An asparagine stands out on one helix of the target, a DUF4188 domain-containing protein from Balneolaceae. Flanked by glutamates, it offers a neutral amide that can both give and accept hydrogen bonds. The binder was a nanobody of 125 residues. All structures here were modelled, and every effect on binding is an estimate from those models that has not been tested by experiment.

Target: MNKPIYTATFIIKPKDYNDEFHALDNEIDKIALKSPGYLYKEKWFSKDGKTENIVYYWDSLEAINEFAKNPVHKIAKSRFREWYHGYKVLISEVLQTSSQGELE

Starting nanobody: QVQLQESGGGLVQPGGSLRLSCAASGLTSSINAMGWFRQAPGKEREFVAMILRRRDFTDYADSVKGRFTISRDNGKNTVYLQMDSLKPEDTAVYYCAASPNFLFILWGDEDEISWGQGTQVTVSS

Here is the predicted structure of the unmutated complex.
């Protein structure tokens, strides 16, 4: 594997999500799926549901930057306190992948 | 803390050129991106250009693509904005910005951006 892989990781403490949040979240997912350089997404929750971890995989920093520019993110950012207690974003480069057994 | 000092602004005729400079000092090891924003009277501050400190990556607002070029000193904490083919619409105060984030328009808080004092660019006959 010779192409770089980057991640944008969102670690979130959710409140109660409403219909408006779900509509916005669905639009963000559609935009990501159509974005050049998007690879795939993983979403995980802690056992008690109080922490959400969403990892978006991209083939370049350019791809992340273009995705981040979409106006939908400005709306989500300005209103985050309605849906989240807080969040953190990590941008990372994946140096190596290895796997064994059934994960997919 | 990071301190930013802009220079190079001025008055220029339409079609002319200016080169802005921004020198960063202080806790510069925390900087991952530098760039330029501008604010015309009565308008909100808008993104102009950015460059990453440690990677060969630049980005520009659509309104300036092809006319402005951002660059940096190798190994130094200085960025430049070469502004060519200037238009009256480019008249604004230009602010240097530095961020610990790789991307200025990430989902985080803009409070982490350090700002310069601004330099006036006026494009007029």
């Amino acid at each position: 594997m010779n192409k770089p892989i980057y991640t944008a990781t969102f670690i979130i403490k959710p409140k109660d999500y409403n219909d408006e949040f779900h509509a916005l979240d669905n639009e963000i997912d559609k935009i990501a799926l159509k974005s050049p350089g998007y690879l795939y997404k993983e979403k995980w929750f802690s056992k008690d549901g109080k922490t959400e971890n969403i990892v978006y995989y991209w083939d370049s920093l350019e791809a992340i930057n273009e995705f981040a520019k979409n106006p939908v993110h400005k709306i989500a950012k300005s209103r985050f306190r309605e849906w989240y207690h807080g969040y953190k974003v990590l941008i990372s480069e994946v140096l190596q992948t290895s796997s064994q057994g059934e994960l997919e | 803390q990071v301190q930013l000092q802009e220079s190079g602004g001025g008055l220029v005729q339409p079609g002319g050129s200016l080169r802005l400079s921004c020198a960063a000092s202080g806790l510069t090891s925390s900087i991952n991106a530098m760039g330029w924003f501008r604010q015309a009277p009565g308008k909100e501050r808008e993104f102009v250009a950015m460059i990453l400190r440690r990677r060969d990556f630049t980005d520009y607002a659509d309104s300036v693509k092809g006319r402005f070029t951002i660059s940096r000193d190798n190994g130094k904490n200085t960025v430049y904005l070469q502004m060519d083919s200037l238009k009256p619409e480019d008249t604004a105060v230009y602010y240097c910005a530095a961020s610990p984030n790789f991307l200025f328009i990430l989902w985080g808080d803009e409070d982490e951006i350090s700002w310069g004092q601004g330099t006036q660019v006026t494009v007029s006959s």

Numbering runs sequentially along each chain, without an antibody scheme. The asparagine is the target's Asn65. In the starting model, the binder's CDR2 loop lay against its helix and reached Glu93 on a strand, while in CDR3, Phe102 and Leu103 rested on the target's Ile91 and Ile64. Every swap was made in the binder, on the running best.

## Step 1: F57S and W107M

This pair came out behind in the prediction. The binder's Phe57, in CDR2, had packed against the target's Glu62 and Asn65, while Trp107, in CDR3, had no steady partner. Serine offers far less surface than a ring, but the variant could not be placed reliably, and neither swap could be blamed alone.

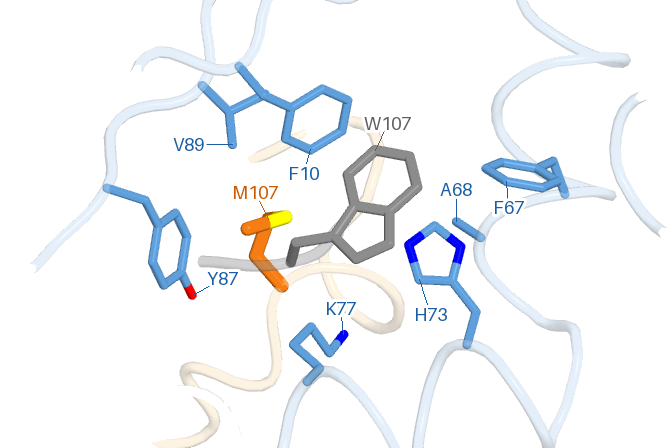
W107M, with the old side chain in gray, the new one in orange and target residues, including Phe10, Ala68 and His73, in blue. Throughout, dashed lines are the polar contacts of just the one model drawn; the text follows the consensus of the predictions, so the two can differ.

## Step 2: L103K, L106V, W107Y and D109E

Predicted binding was weaker with these CDR3 swaps, and the pose was uncertain. The binder's Leu106 and Asp109 had only grazed the target's Lys77, and Trp107 had no lasting contact. Leu103, however, had lain against the target's Ile64, so a charged lysine on that nonpolar spot was a plausible cause.

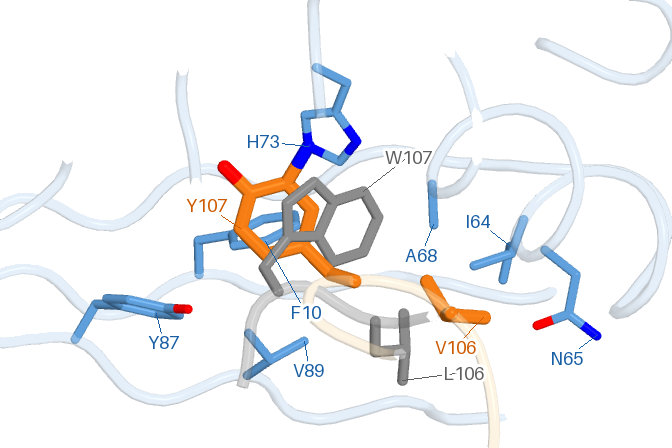
W107Y and L106V, with the target's Asn65, Ala68, His73 and Val89.

## Step 3: F57L and D59P

The variant was inferior by the score and had no dependable pose. In CDR2, Asp59 had hydrogen-bonded to the target's Asn65 and formed a salt bridge with Lys69, despite the like charge of Glu66 nearby. Proline can supply neither bond, and leucine lacks the flat face of Phe57.

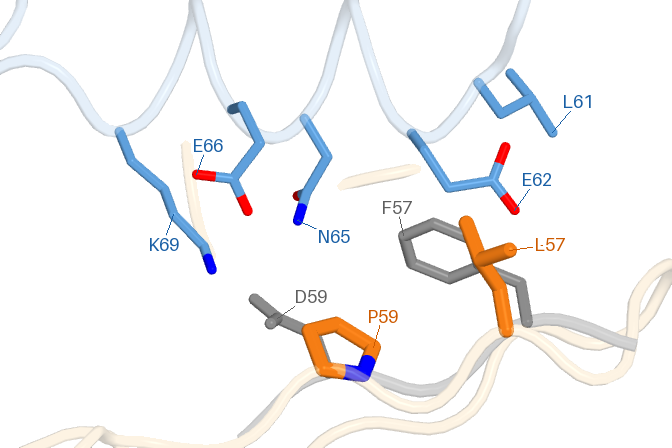
F57L and D59P laid onto the earlier design's pose, with the target's Glu62, Asn65, Glu66 and Lys69.

## Step 4: F57G

With this swap alone, the nanobody was predicted to bind more weakly, and its placement became doubtful. Glycine removed the side chain that had covered the target's Glu62 and Asn65. The ring probably helped seat CDR2, although added backbone flexibility could also have hurt.

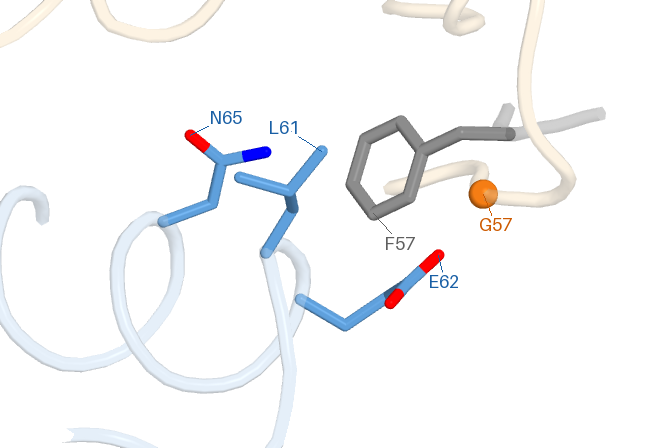
F57G, with the target's Leu61, Glu62 and Asn65.

## Step 5: G108L

The prediction was essentially unchanged. Gly108, in CDR3, had no steady contact, and leucine merely brushed the target's Lys77, apparently burying too little to matter. The starting design remained the running best.

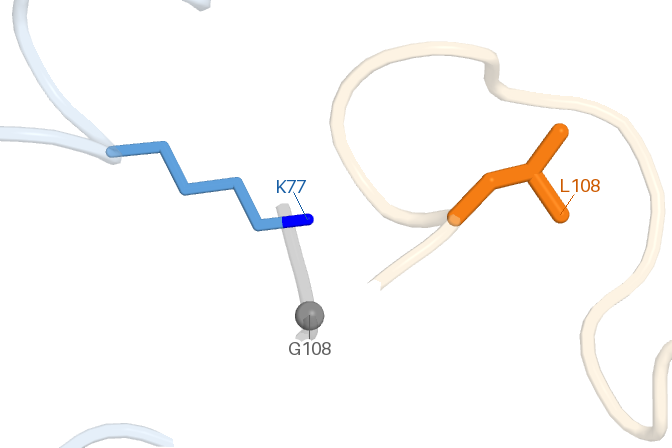
G108L beside the target's Lys77, with the old binder laid onto the new pose.

## Step 6: L52D, R55L, F102I and I105D

These swaps came out behind in the prediction, with no trustworthy pose. In CDR2, leucine could not reproduce the salt bridge from Arg55 to the target's Glu93, and in CDR3, isoleucine replaced the ring on the target's Ile91. The new aspartates put charges where Leu52 and Ile105 had lightly touched the target's nonpolar Leu61 and Ala68. Any of these could have contributed.

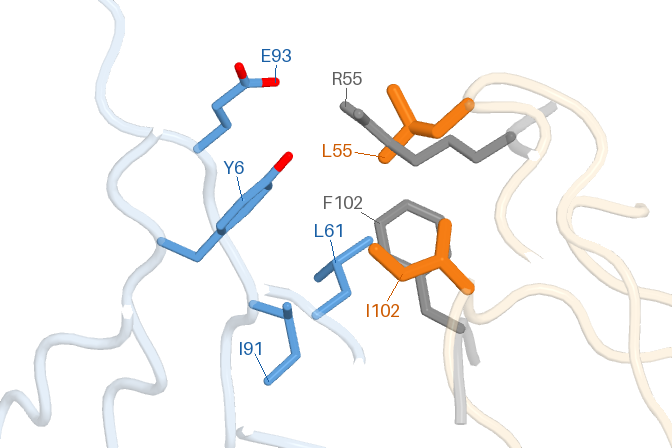
F102I and R55L, with the target's Tyr6, Leu61, Ile91 and Glu93.

## Step 7: F57P, L106I, G108L and D109Y

Predicted binding was weaker, and the model did not settle on a pose. The CDR3 positions had offered at most glancing contact with the target's Lys77, and G108L alone had been neutral. Losing the binder's Phe57 from Glu62 and Asn65 was the likeliest cause, in keeping with step 4.

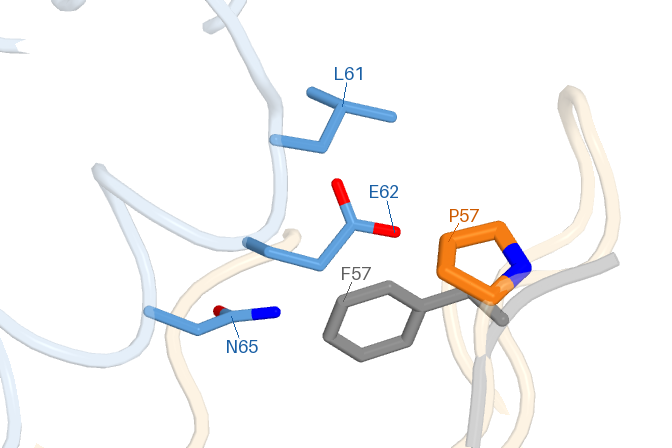
F57P, with the target's Leu61, Glu62 and Asn65.

## Step 8: D59H and G108Y

This design was inferior by the score and could not be positioned with confidence. Histidine lacks the negative charge with which the binder's Asp59 had paired with the target's Lys69. That may explain the result, though a bulky tyrosine at the previously unengaged position 108 could have shared the blame.

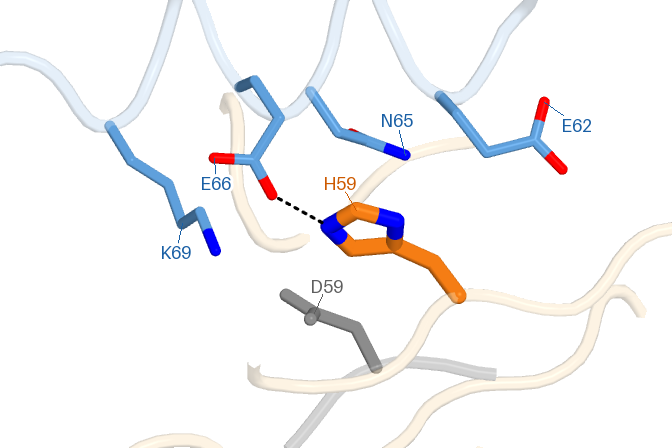
D59H, with the target's Glu62, Asn65, Glu66 and Lys69.

## Step 9: R55S

The swap came out behind in the prediction and left the pose unresolved. Serine is short and neutral, so it could not replace the salt bridge to the target's Glu93. Since nothing else changed, the binder's Arg55 looked like an anchor for CDR2.

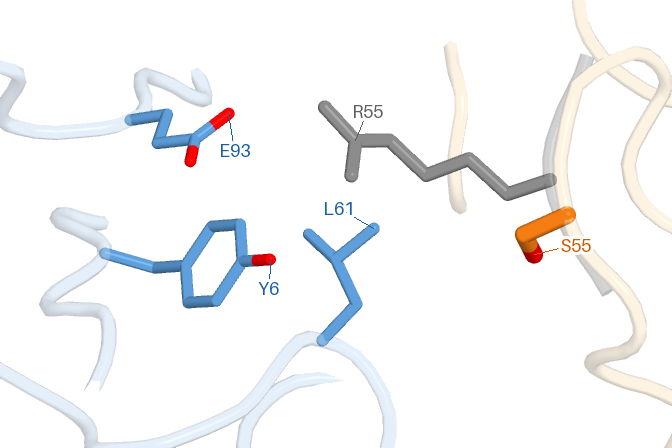
R55S, with the target's Tyr6, Leu61 and Glu93.

## Step 10: L106W

This variant was predicted to bind more tightly and became the running best. In CDR3, Leu106 had only skimmed the target's Lys77, whereas tryptophan packed against Ala68 and Lys69 and hydrogen-bonded to Asn65. A broad ring with its own hydrogen-bond donor seemed to suit this partly polar helix. The gain came even though the binder's Lys65 now lay near the like charge of the target's Lys69.

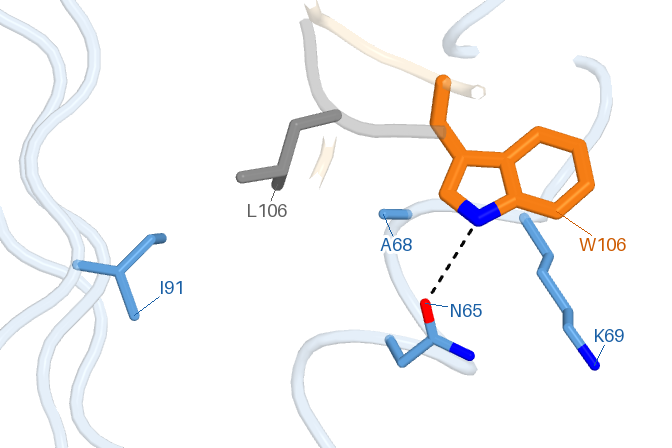
L106W, with the target's Asn65, Ala68, Lys69 and Ile91.

## Step 11: I31Y, R54N, F102W and D109M

The combination was superior by the score, and the whole set was carried forward. Positions 31 in CDR1 and 54 in CDR2 had no steady contact before or after. Phe102 had packed on the target's Asn65 and Ile91; tryptophan stayed on Ile91 and hydrogen-bonded to Asn65. Met109 reached the target's Phe80 and Tyr87, an aromatic patch that Asp109 had left unused.

Elsewhere, the binder's Phe104 settled on Tyr87, Trp106 packed on Asn65, and Trp107 bonded to the backbone of Ala68. The close approach of the lysines disappeared, as did a backbone hydrogen bond from the binder's Gly108 to Lys77. This step could not apportion the credit.

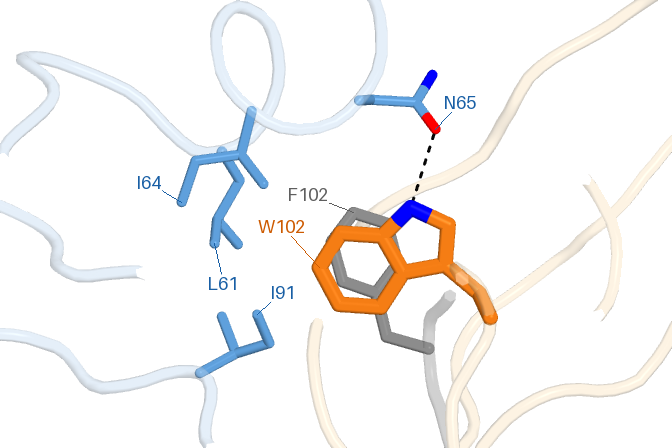
F102W, with the target's Leu61, Ile64, Asn65 and Ile91.

## Step 12: S30R and M34R

Predicted binding was stronger, and this became the running best. Neither CDR1 position touched the target steadily, before or after, so the contacts did not explain the gain.

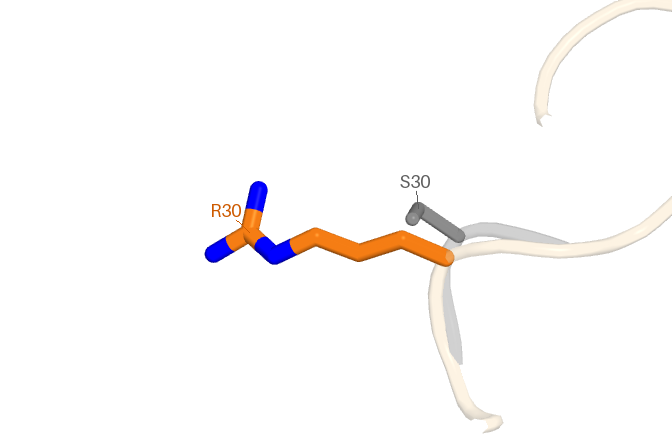
S30R, with no target residue close enough to be drawn.

## Step 13: W102F, W106L, G108D and M109D

This variant came out far behind in the prediction. Phe102 packed on the target's Leu61 and Ile91 but could not hydrogen-bond to Asn65. Leu106 gave up Asn65, Ala68 and Lys69, and Asp109 lost methionine's packing on Lys77, Phe80 and Tyr87. Position 108 only shifted a faint contact from the target's Lys74 to Lys77.

The binder's Phe104 also left Tyr87 and Val89, and Trp107 lost its bond to Ala68, suggesting that these CDR3 residues had held one another in place.

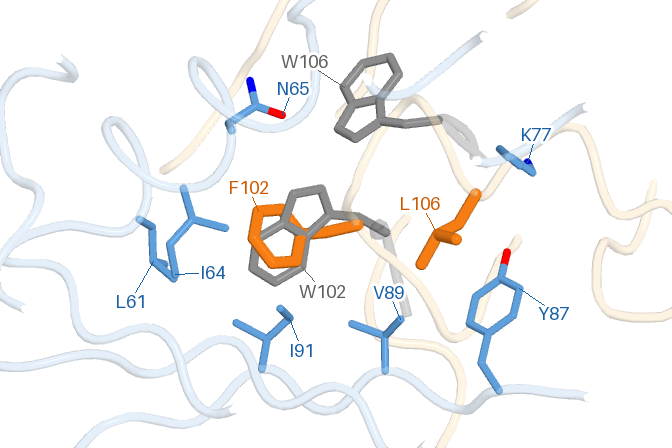
W106L and W102F, with the old binder laid onto the new pose and the target's Leu61, Asn65, Lys77 and Ile91 among the residues drawn.

## Step 14: W106Y

The tyrosine variant was predicted to bind more weakly. It kept the hydrogen bond to the target's Asn65 and the packing on Asn65 and Lys69, but no longer covered Ala68. The larger ring of tryptophan therefore seemed to matter beyond its hydrogen bond.

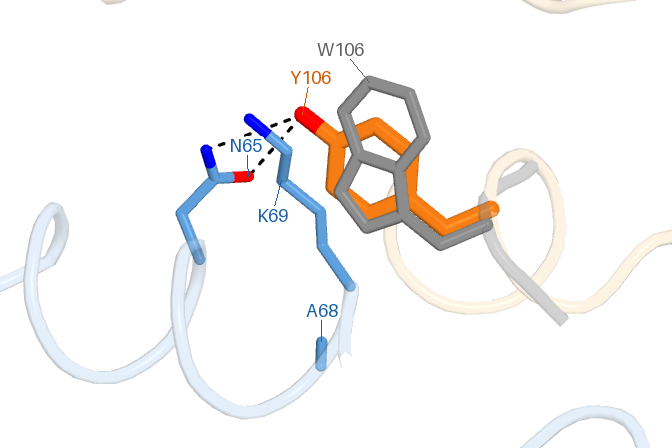
W106Y, with the target's Asn65, Ala68 and Lys69.

## Step 15: I105F and D111N

These CDR3 swaps came out ahead in the prediction and were kept. Position 105 had no steady contact either way. Asp111 had formed a salt bridge with the target's Arg81, whereas asparagine packed on Phe80 and hydrogen-bonded to Tyr87. A neutral amide may have fitted this aromatic patch better, although an indirect effect of Phe105 remained possible.

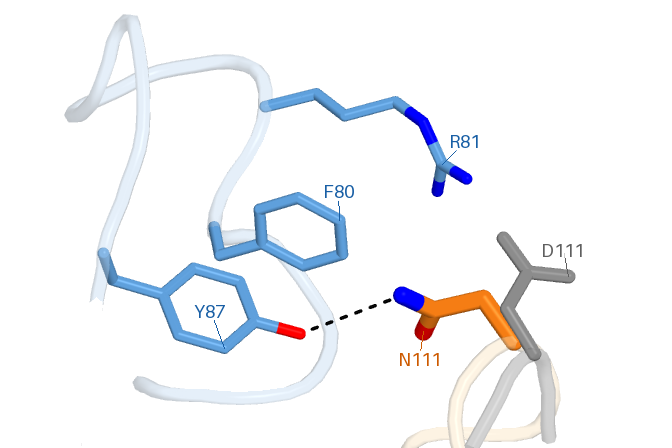
D111N, with the target's Phe80, Arg81 and Tyr87.

## Step 16: N111F and E112A

The pair was inferior by the score. Phe111 still lay on the target's Phe80 but could not hydrogen-bond to Tyr87. Alanine lost both the hydrogen bond and the packing that the binder's Glu112 had made with that tyrosine, and Phe104 slipped off it too. Tyr87 appeared to need polar partners for its hydroxyl as well as cover for its ring.

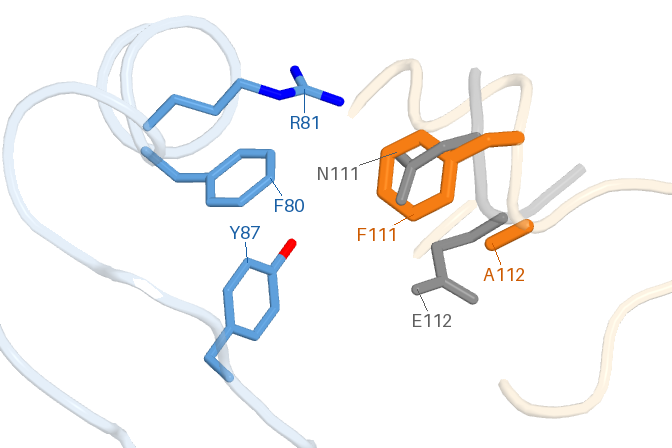
N111F and E112A, with the target's Phe80, Arg81 and Tyr87.

## Step 17: R55N and W107N

Predicted binding was weaker. Arg55 had packed on the target's Leu61 and paired with Glu93, while asparagine scarcely reached Leu61. Trp107 by now lay among the target's Phe10, Ala68, His73, Lys77 and Val89. Asn107 kept the bond to the Ala68 backbone and made a backbone bond to Lys77, but packed only on His73.

The binder's Phe104 and Asn111 also lost their hold on Tyr87. A new salt bridge from its Glu112 to Lys77 evidently did not compensate.

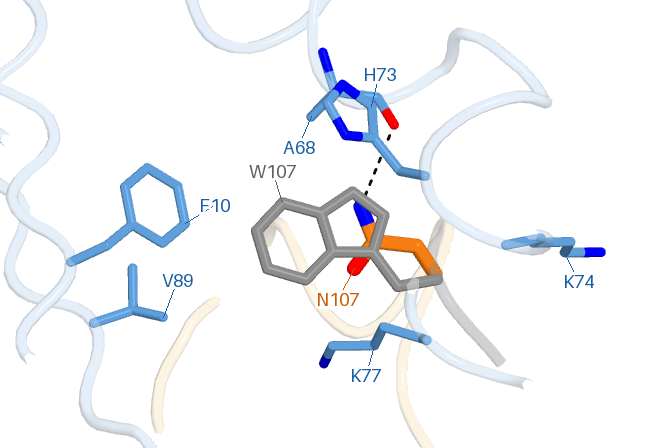
W107N, with the target's Phe10, Ala68, His73, Lys77 and Val89.

## Step 18: M109D

On its own, this reversion came out behind in the prediction. Methionine had packed on the target's Lys77, Phe80 and Tyr87, while aspartate just grazed Tyr87. The binder's Asn111 and Glu112 lost their hydrogen bonds to Tyr87, and Phe104 left Val89, although Asn101 gained a bond to the Val89 backbone. The long nonpolar side chain probably braced this end of CDR3.

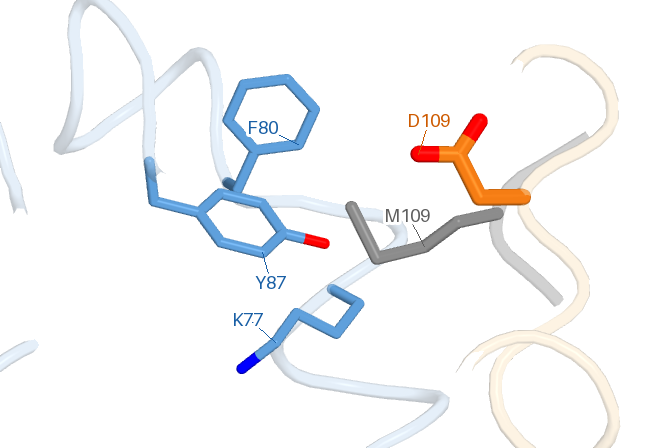
M109D, with the target's Lys77, Phe80 and Tyr87.

## What the predictions favored

The best design came from step 15 and carried S30R, I31Y, M34R, R54N, F102W, I105F, L106W, D109M and D111N. It was far superior to the start by the score, with a confidently modelled interface.

Final nanobody: QVQLQESGGGLVQPGGSLRLSCAASGLTSRYNARGWFRQAPGKEREFVAMILRNRDFTDYADSVKGRFTISRDNGKNTVYLQMDSLKPEDTAVYYCAASPNWLFFWWGMENEISWGQGTQVTVSS

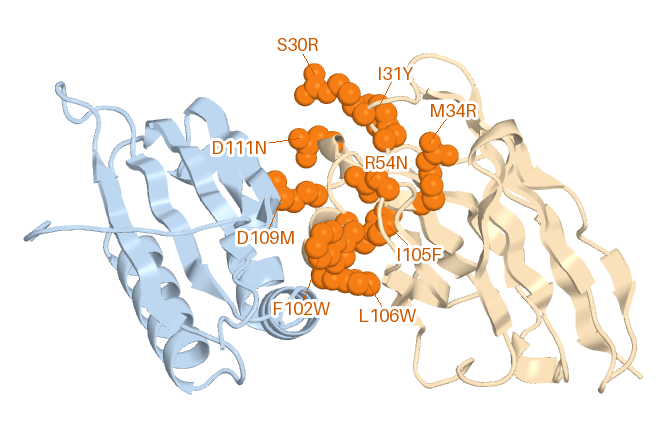
The whole final complex, with the target in pale blue, the binder in pale orange and the side chains that differ from the start as orange spheres.

In CDR2, the predictions favored a long positive side chain at 55 for the target's Glu93, an aromatic ring at 57 over Leu61, Glu62 and Asn65, and probably an acid at 59 for Asn65 and Lys69.

In CDR3, they favored tryptophans at 102 and 106 that packed while hydrogen-bonding to the target's Asn65, with the case for 106 shown most directly. The binder's Leu103, Phe104 and Trp107 covered the nonpolar surface between helices and strands. Around the target's Phe80 and Tyr87, the preference was for methionine at 109, supported by hydrogen-bonding side chains at 111 and 112.

The changes to avoid, by these predictions, were shrinking the rings at 57 or 106, removing the arginine at 55, putting aspartate at 109, and stripping the target's Tyr87 of its polar partners.